# Fitting a nanobody to a YjfA family protein

The surface this nanobody covers is a stretch of beta strands bordered by loops, with charged, polar and hydrophobic side chains close together. It belongs to a YjfA family protein from Bacillales, possibly just one domain of it.

Target sequence: MSSIIVTFGLWNNQVYAESHSYDGKSPYYNGCANSAVTKDKKWIDSVSYVELKFSTTCKTAWAKVTITQPAIYNHEADARIVRETDGKAYTCDSPEGNGVVNKGQTSCYTPMVYDFDPRRAQAQGIHAIPNSDAYNKAVTIWY

Starting nanobody: QVQLVESGGGLVQPGRSLRLSCAASGYIFFGIPMAWYRQAPGKQRELVASILSPRSINYADSVKGRFTISRDNGKNTVYLQMNSLKPEDTAVYYCNVVGTSYWGQGTQVTVSS

A model of the two together, with the target as the first chain:
């Protein structure tokens, strides 16, 4: 049984309980990353960006954040992937991600969500603002 | 539309524990500083704990060593683990997006012998 919530004006569709065997797996599981393409890239600030990655063979999406110089802080950057249809989300620190961007590292990736049509996913990225407790943020399109 | 929903409050005996949750919905809270406040009857709302970043977690002196703030960015949820509860911890607990007017409805915590 599906639950449908339609909100006119702001149009929220129902949240389906939706899962797929690729959800939460590393992008390297089953060779998915071998066919990775970048569907969107957004700069978070002048030295960091987030990518929405998509496996054409696995029909999965994940997020990857990259900084152009090795991190000088622990927890300097992180990424999040979220699927629109059910809100399923993972970060680099989720099991099967490779951990947040810590000192000396340049990137991290999240686990995958299955993203075959009509599903869409968005990547989100954060990067620490120097001398602040805050983060710059960017989000990609939904693909 | 940003919504914050607290849960996990209740009536407990002194010395016991509770875990509060604050679920955020709507917009992105990934990377946004969050805090817990409390307000006892007839008193001003006071900061209990804040998590500004993984590197900046702060506590009120009255709760240090007993309370722990944490977050799960995958679930957009902030937690307050409250151990060794005392009657003076009785209050409505609110979560807040730091520096904004986004507040939850609050959850009642009552510690009574």
């Amino acid at each position: 049984m599906s639950s449908i919530i339609v909100t006119f004006g702001l149009w929220n569709n129902q949240v389906y309980a939706e899962s797929h065997s690729y959800d939460g797996k590393s992008p390297y599981y089953n060779g998915c990353a071998n066919s990775a393409v970048t569907k969107d890239k957004k700069w978070i600030d002048s030295v960091s960006y987030v990518e929405l990655k998509f496996s054409t063979t696995c029909k999965t999406a994940w997020a990857k954040v990259t900084i152009t110089q090795p991190a000088i802080y622990n927890h300097e950057a992180d990424a999040r992937i979220v699927r629109e249809t059910d809100g399923k989300a993972y970060t680099c620190d989720s099991p099967e991600g490779n951990g947040v961007v810590n000192k000396g590292q340049t990137s991290c990736y999240t686990p995958m969500v299955y993203d075959f049509d009509p599903r869409r996913a968005q990547a989100q990225g954060i990067h620490a603002i120097p001398n602040s407790d805050a983060y710059n943020k960017a989000v990609t399109i939904w693909y | 539309q940003v919504q914050l929903v607290e849960s996990g409050g209740g009536l407990v005996q002194p010395g016991r524990s509770l875990r509060l949750s604050c679920a955020a919905s709507g917009y992105i809270f990934f990377g946004i500083p969050m805090a817990w406040y409390r307000q006892a009857p007839g008193k001003q709302r006071e900061l209990v704990a804040s998590i500004l970043s993984p590197r900046s977690i702060n506590y009120a002196d009255s709760v240090k060593g007993r309370f722990t703030i944490s977050r799960d960015n995958g679930k957009n949820t902030v937690y307050l683990q409250m151990n060794s509860l005392k009657p003076e911890d009785t209050a409505v607990y609110y979560c807040n997006v730091v520096g904004t007017s986004y507040w939850g409805q609050g959850t009642q915590v009552t510690v009574s012998s």

All structures and binding outcomes here are computed, not measured. Residues are numbered sequentially along each chain, without an antibody numbering scheme.

In the binder's first binding loop, CDR1, Phe30 lies across target Asp78, Ala79, Arg80, Gln124, Gly125 and Ile126, while Ile28 rests on target Val139. In CDR2, Ser53 and Ser56 meet target Asp133, and Pro54 sits against target His75 and Tyr135. Each step mutates the baseline, the best design so far.

## Step 1: Phe30 to Glu, Ile32 to Tyr, Pro54 to Ser

Do these mutations make the nanobody a better binder?

Prediction: No, a worse one.

The binder gives up the ring spanning the target's strands and the proline against target His75 and Tyr135. Glutamate may also be repelled by target Asp78, but the variant has no reliable pose to confirm this. The baseline stays.

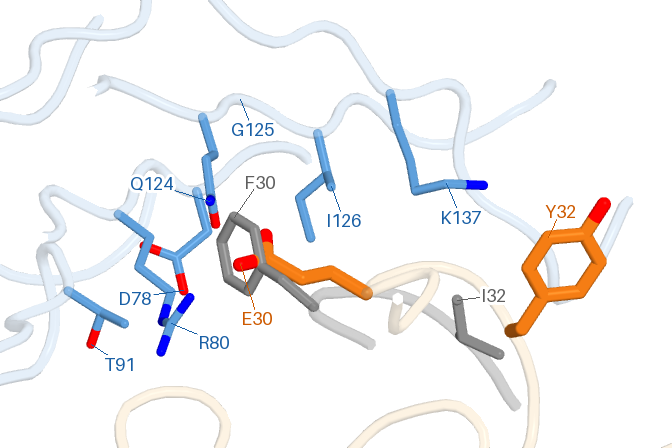
Phe30 to Glu and Ile32 to Tyr overlaid on the earlier pose, with old side chains gray, new ones orange and target residues, including Asp78, Arg80 and Lys137, blue. These views use one predicted model apiece and draw its polar contacts as dashes; a bond that most other predictions lack is treated as absent in the text.

## Step 2: Phe30 to Ile, Arg55 to Val, Ser56 to Glu

True or false: this variant would outperform the baseline.

Prediction: False, it would underperform.

Binder Ser56 hydrogen-bonds to target Asp133, so glutamate there could set two acids side by side. Isoleucine keeps position 30 hydrophobic but lacks a flat ring. Either might hurt, though the new contacts are uncertain.

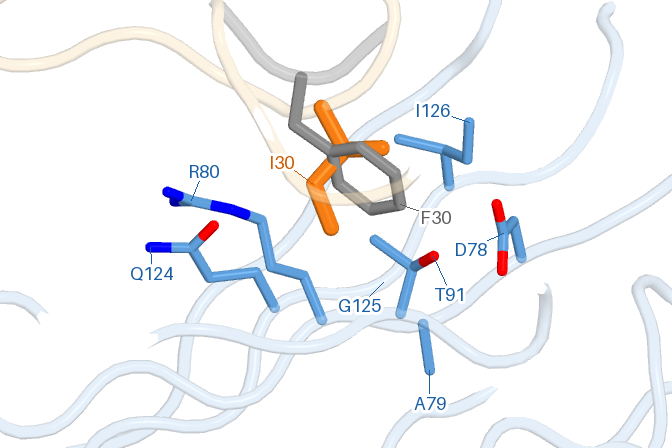
Phe30 to Ile overlaid on the earlier pose, near target Asp78, Arg80 and Ile126.

## Step 3: Phe30 to Tyr, Pro54 to Leu, Arg55 to Lys

How would you describe the impact on binding?

Prediction: Negative, most likely.

This variant cannot be placed with confidence. Tyrosine's hydroxyl may be awkward to bury against the target's strands, or losing proline may loosen CDR2. Binder Arg55 only grazes the target beforehand.

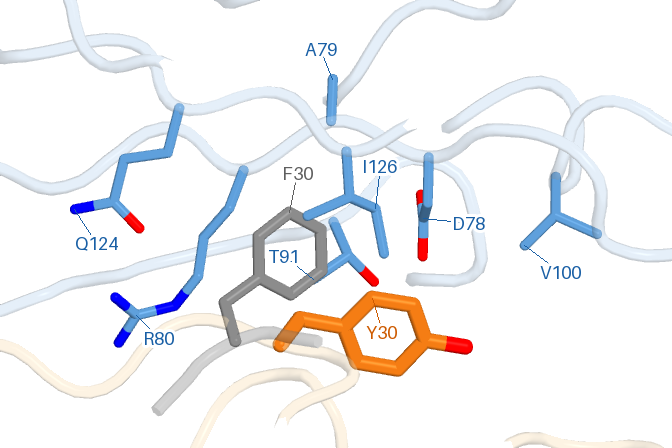
Phe30 to Tyr overlaid on the earlier pose, near target Asp78, Thr91 and Val100.

## Step 4: Ile28 to Lys

Is this mutation a gain or a loss for binding?

Prediction: Seemingly a loss.

Here one mutation is responsible. No dependable pose emerges, but a charged side chain plausibly suits target Val139 less than hydrophobic isoleucine does. The starting design remains the baseline.

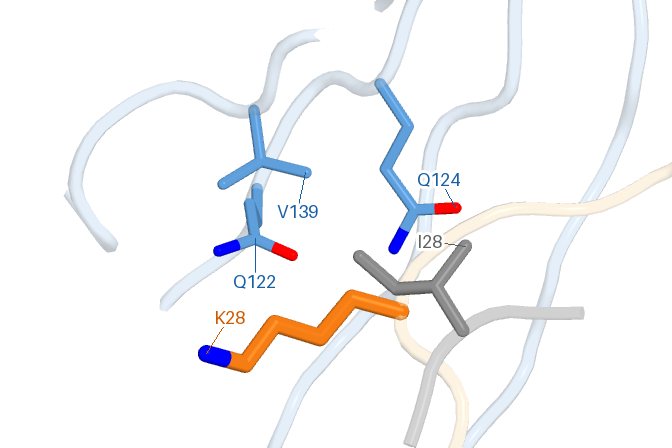
Ile28 to Lys overlaid on the earlier pose, near target Gln122, Gln124 and Val139.

## Step 5: Phe30 to Thr, Gly31 to Asp, Ser56 to Gly

Which word fits this variant's binding: stronger or weaker?

Prediction: Weaker.

Threonine offers less packing surface than phenylalanine, and glycine lacks the hydroxyl that bonds to target Asp133. Aspartate adds bulk where binder Gly31 brushes target Ile126 and Tyr135. With the pose unresolved, all remain possible causes.

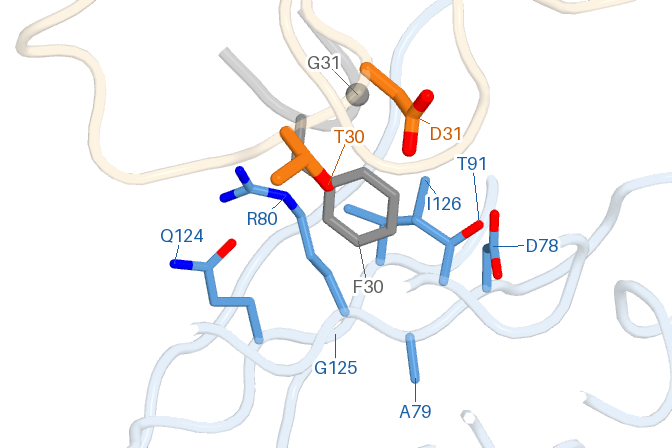
Phe30 to Thr and Gly31 to Asp overlaid on the earlier pose, near target Asp78, Arg80 and Ile126.

## Step 6: Pro33 to Arg

Does this mutation make a better binder?

Prediction: Yes, a far better one.

Binder Pro33 has no lasting target contact, whereas arginine forms a salt bridge with target Asp133. The pose also shifts, and binder Leu52 settles against target Ala134 and Tyr135. The gain probably reflects both the charge pairing and the added packing. Arg33 joins the baseline.

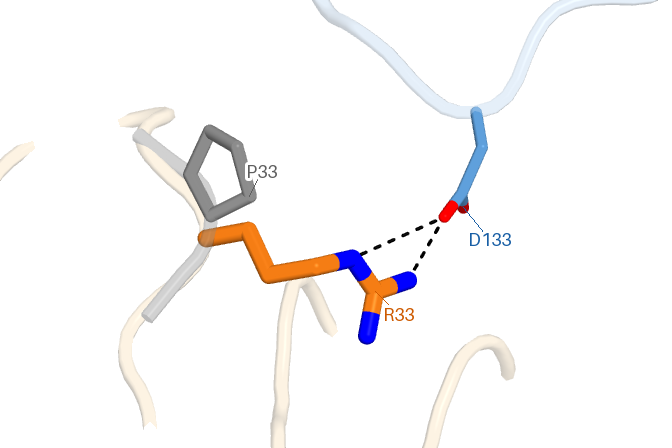
Pro33 to Arg, with target Asp133.

## Step 7: Phe30 to Ile, Gly31 to Gln, Arg33 to Asn

True or false: this variant would bind better than the baseline.

Prediction: False, it would fall far short.

Short, neutral asparagine cannot reproduce the salt bridge to target Asp133, and the binder's Phe30 ring goes too. Both losses are plausible causes, although no trustworthy pose shows the new contacts.

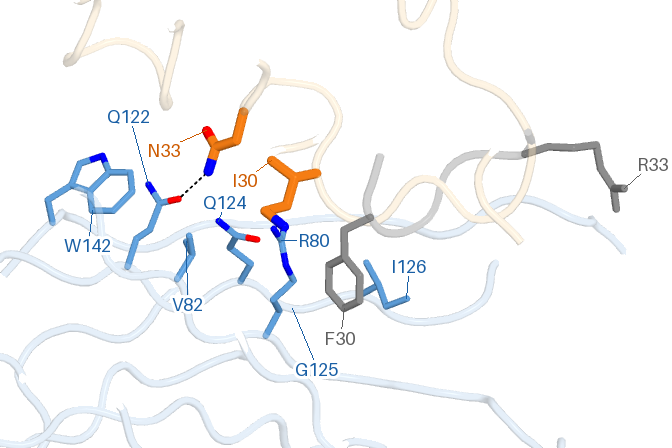
Phe30 to Ile and Arg33 to Asn, with target Arg80, Gln124 and Ile126.

## Step 8: Tyr27 to Trp, Ile32 to Val, Leu52 to Tyr

What impact do these mutations have on binding?

Prediction: Strongly negative, most likely.

Binder Tyr27 and Ile32 have little or no target contact, while Leu52 nestles against target Asp133, Ala134 and Tyr135. Crowding by the larger tyrosine is a reasonable suspect, but that mutation is not isolated and the pose is uncertain.

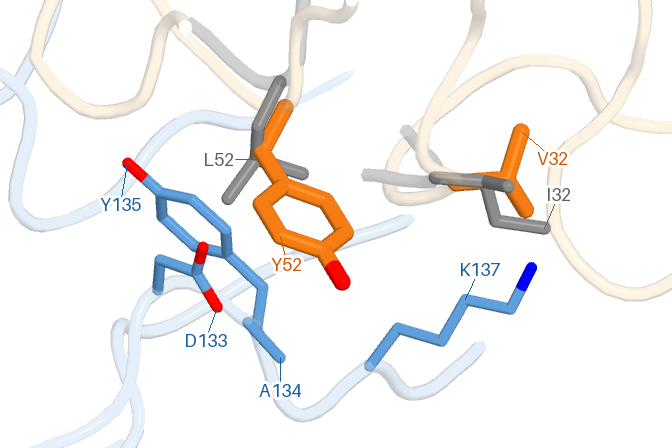
Leu52 to Tyr and Ile32 to Val, with target Asp133, Ala134, Tyr135 and Lys137.

## Step 9: Phe30 to Val, Leu52 to Ser, Ser56 to Lys

Would you call this variant a gain or a loss?

Prediction: Seemingly a large loss.

Binder Phe30 and Leu52 both shrink, probably thinning the packing in both loops, and the serine bonded to target Asp133 is replaced. The model finds no convincing placement, and the baseline holds.

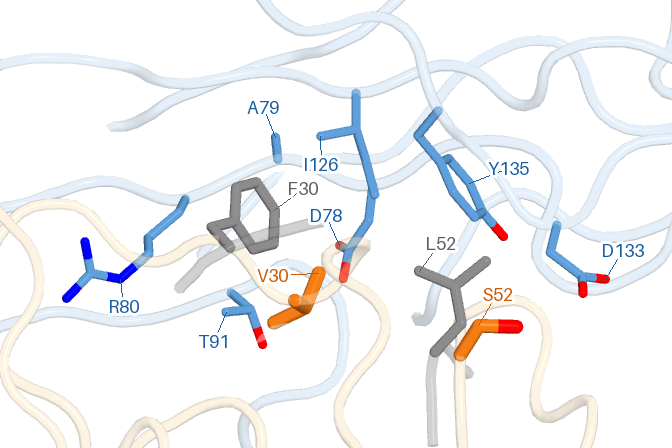
Phe30 to Val and Leu52 to Ser, with target Arg80, Ile126, Asp133 and Tyr135.

## Step 10: Ile28 to Met, Phe29 to Leu, Ser53 to Asn

Stronger or weaker binding?

Prediction: Stronger.

In the baseline, binder Ile28 only skims target Lys137; flexible methionine lies against both it and target Gln124. Binder Ser53 just reaches target Tyr135, whereas asparagine hydrogen-bonds to it and leans on target His75. Position 29 has no stable contact either way. The credit cannot be divided, and all three mutations carry forward.

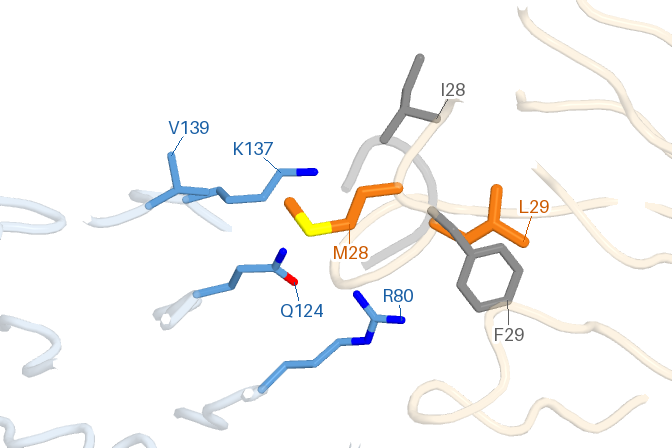
Ile28 to Met and Phe29 to Leu, with target Gln124, Lys137 and Val139.

## Step 11: Phe30 to Leu, Arg33 to Glu, Asn53 to Ser

Do these mutations improve the binder?

Prediction: No, they make it far worse.

Leucine keeps target Asp78, Gln124 and Ile126 but covers less than the ring. Glutamate loses the salt bridge to target Asp133 and may be repelled by it. Binder Ser53 touches target Tyr135 without a hydrogen bond, and even unchanged Ser56 loses its bond to target Asp133.

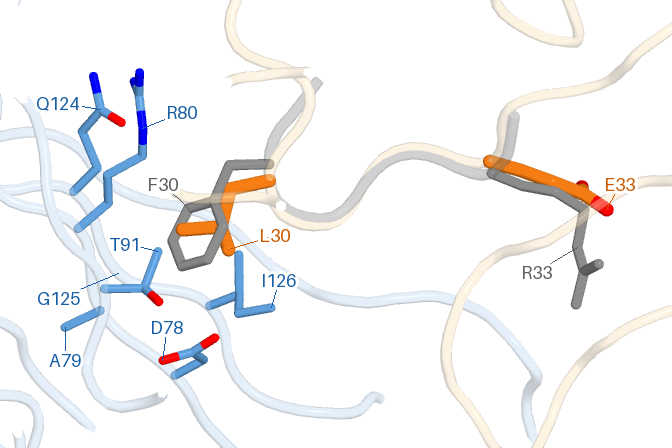
Phe30 to Leu and Arg33 to Glu, with target Asp78, Gln124 and Ile126.

## Step 12: Phe30 to Asp, Pro54 to Glu, Ser56 to Asp

True or false: this variant would beat the baseline.

Prediction: False, it would trail far behind.

Acids replace binder residues that touch target Asp78, His75 and Asp133, respectively. Repulsion from those aspartates and lost packing are likely explanations, though there is no firm pose to check.

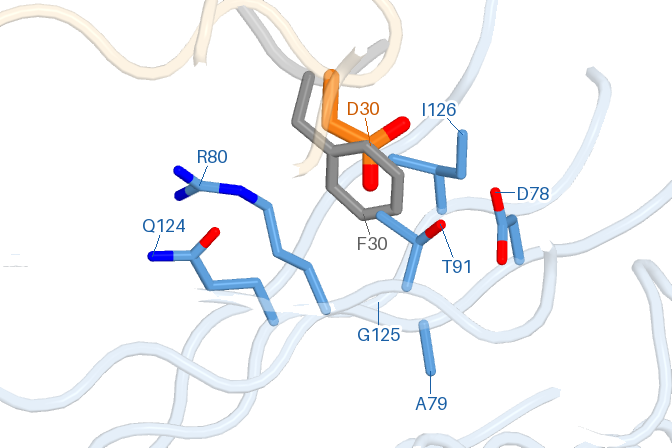
Phe30 to Asp overlaid on the earlier pose, near target Asp78, Arg80 and Ile126.

## Step 13: Phe30 to Trp, Asn53 to Ser, Arg55 to Tyr

How would you describe the effect on binding?

Prediction: Very negative, most likely.

The binder loses side chains that hydrogen-bond to target Tyr135 and the backbone of target Asn74. Tryptophan may also be too large for the Phe30 site. The new contacts are unresolved, and the baseline stays.

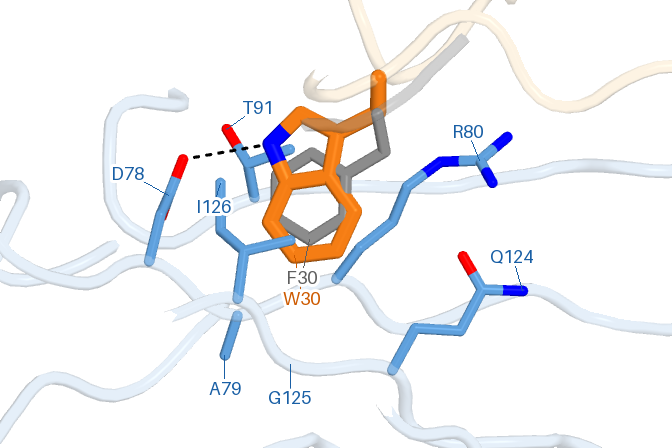
Phe30 to Trp, with target Asp78, Arg80 and Gln124.

## Step 14: Ile32 to Asp, Arg55 to Leu, Ser56 to Arg

Is this combination a gain or a loss?

Prediction: Seemingly a gain.

Binder Asp32 turns a glancing contact with target Lys137 into a salt bridge. Leu55 rests against target Asn74, replacing a hydrogen bond to its backbone. Arg56 trades serine's hydrogen bond to target Asp133 for a salt bridge and also bonds to the backbone of target Ser132. Better charge matching may explain the result. All three mutations enter the baseline.

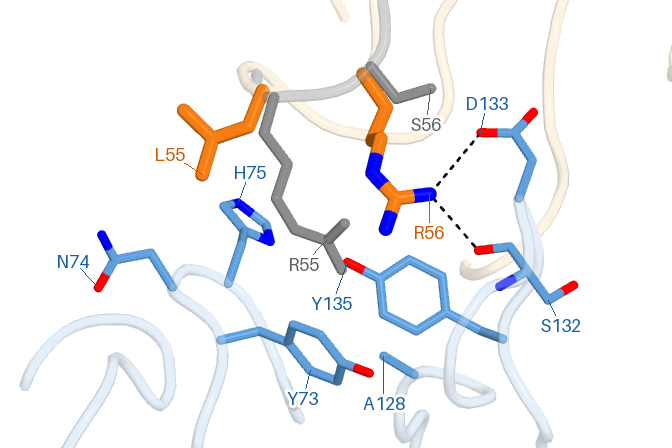
Arg55 to Leu and Ser56 to Arg, with target Asn74, Ser132 and Asp133.

## Step 15: Arg56 to Ser

Is binding stronger or weaker with serine restored?

Prediction: Neither; about equal.

The salt bridge and backbone bond give way to a hydrogen bond with target Asp133. Arginine's extra contacts apparently add little, suggesting that the previous gain owes more to binder Asp32, Leu55 or both. The baseline keeps Arg56.

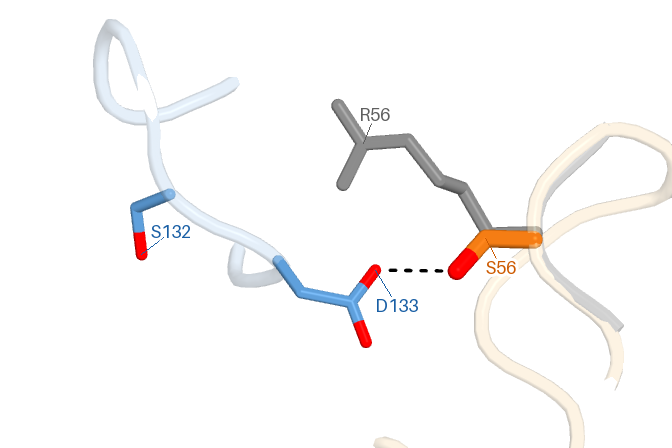
Arg56 to Ser, with target Ser132 and Asp133.

## What this target wants from a binder

The best design comes from step 14 and is predicted to bind far better than the start. It carries Met28, Leu29, Asp32, Arg33, Asn53, Leu55 and Arg56.

Final nanobody: QVQLVESGGGLVQPGRSLRLSCAASGYMLFGDRMAWYRQAPGKQRELVASILNPLRINYADSVKGRFTISRDNGKNTVYLQMNSLKPEDTAVYYCNVVGTSYWGQGTQVTVSS

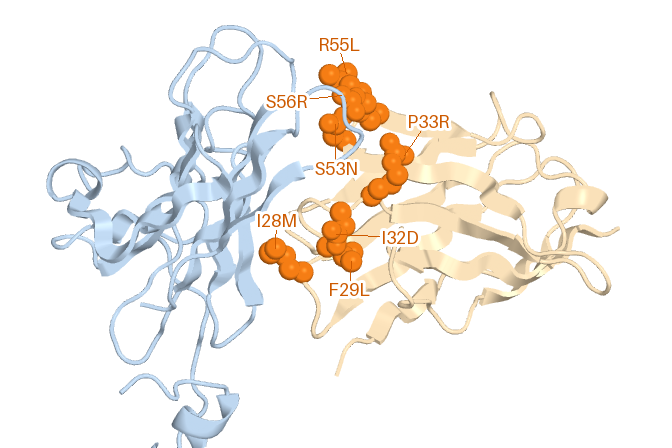
The final complex, with the target pale blue, the binder pale orange and side chains that differ from the start as orange spheres.

In CDR1, the predictions most clearly favor Arg33 opposite target Asp133. They also favor keeping Phe30 across the strands: every variant replacing it fares worse, though always alongside other mutations. A hydrophobic residue at 28 and an acid at 32, facing target Lys137, complete this loop's contacts.

In CDR2, they favor Leu52 against target Ala134 and Tyr135, a hydrogen-bonding Asn53, and Pro54 against target His75, although none is tested alone. Leucine is accommodated at 55, and either serine or arginine serves at 56. The binder's framework adds backbone hydrogen bonds from Asn73 and Gly74 to target Arg80.

The predictions argue against lysine at binder position 28, resizing Phe30 or Leu52, and placing acids near target Asp78 or Asp133. Added charge appears most useful where it meets an opposite charge on the target.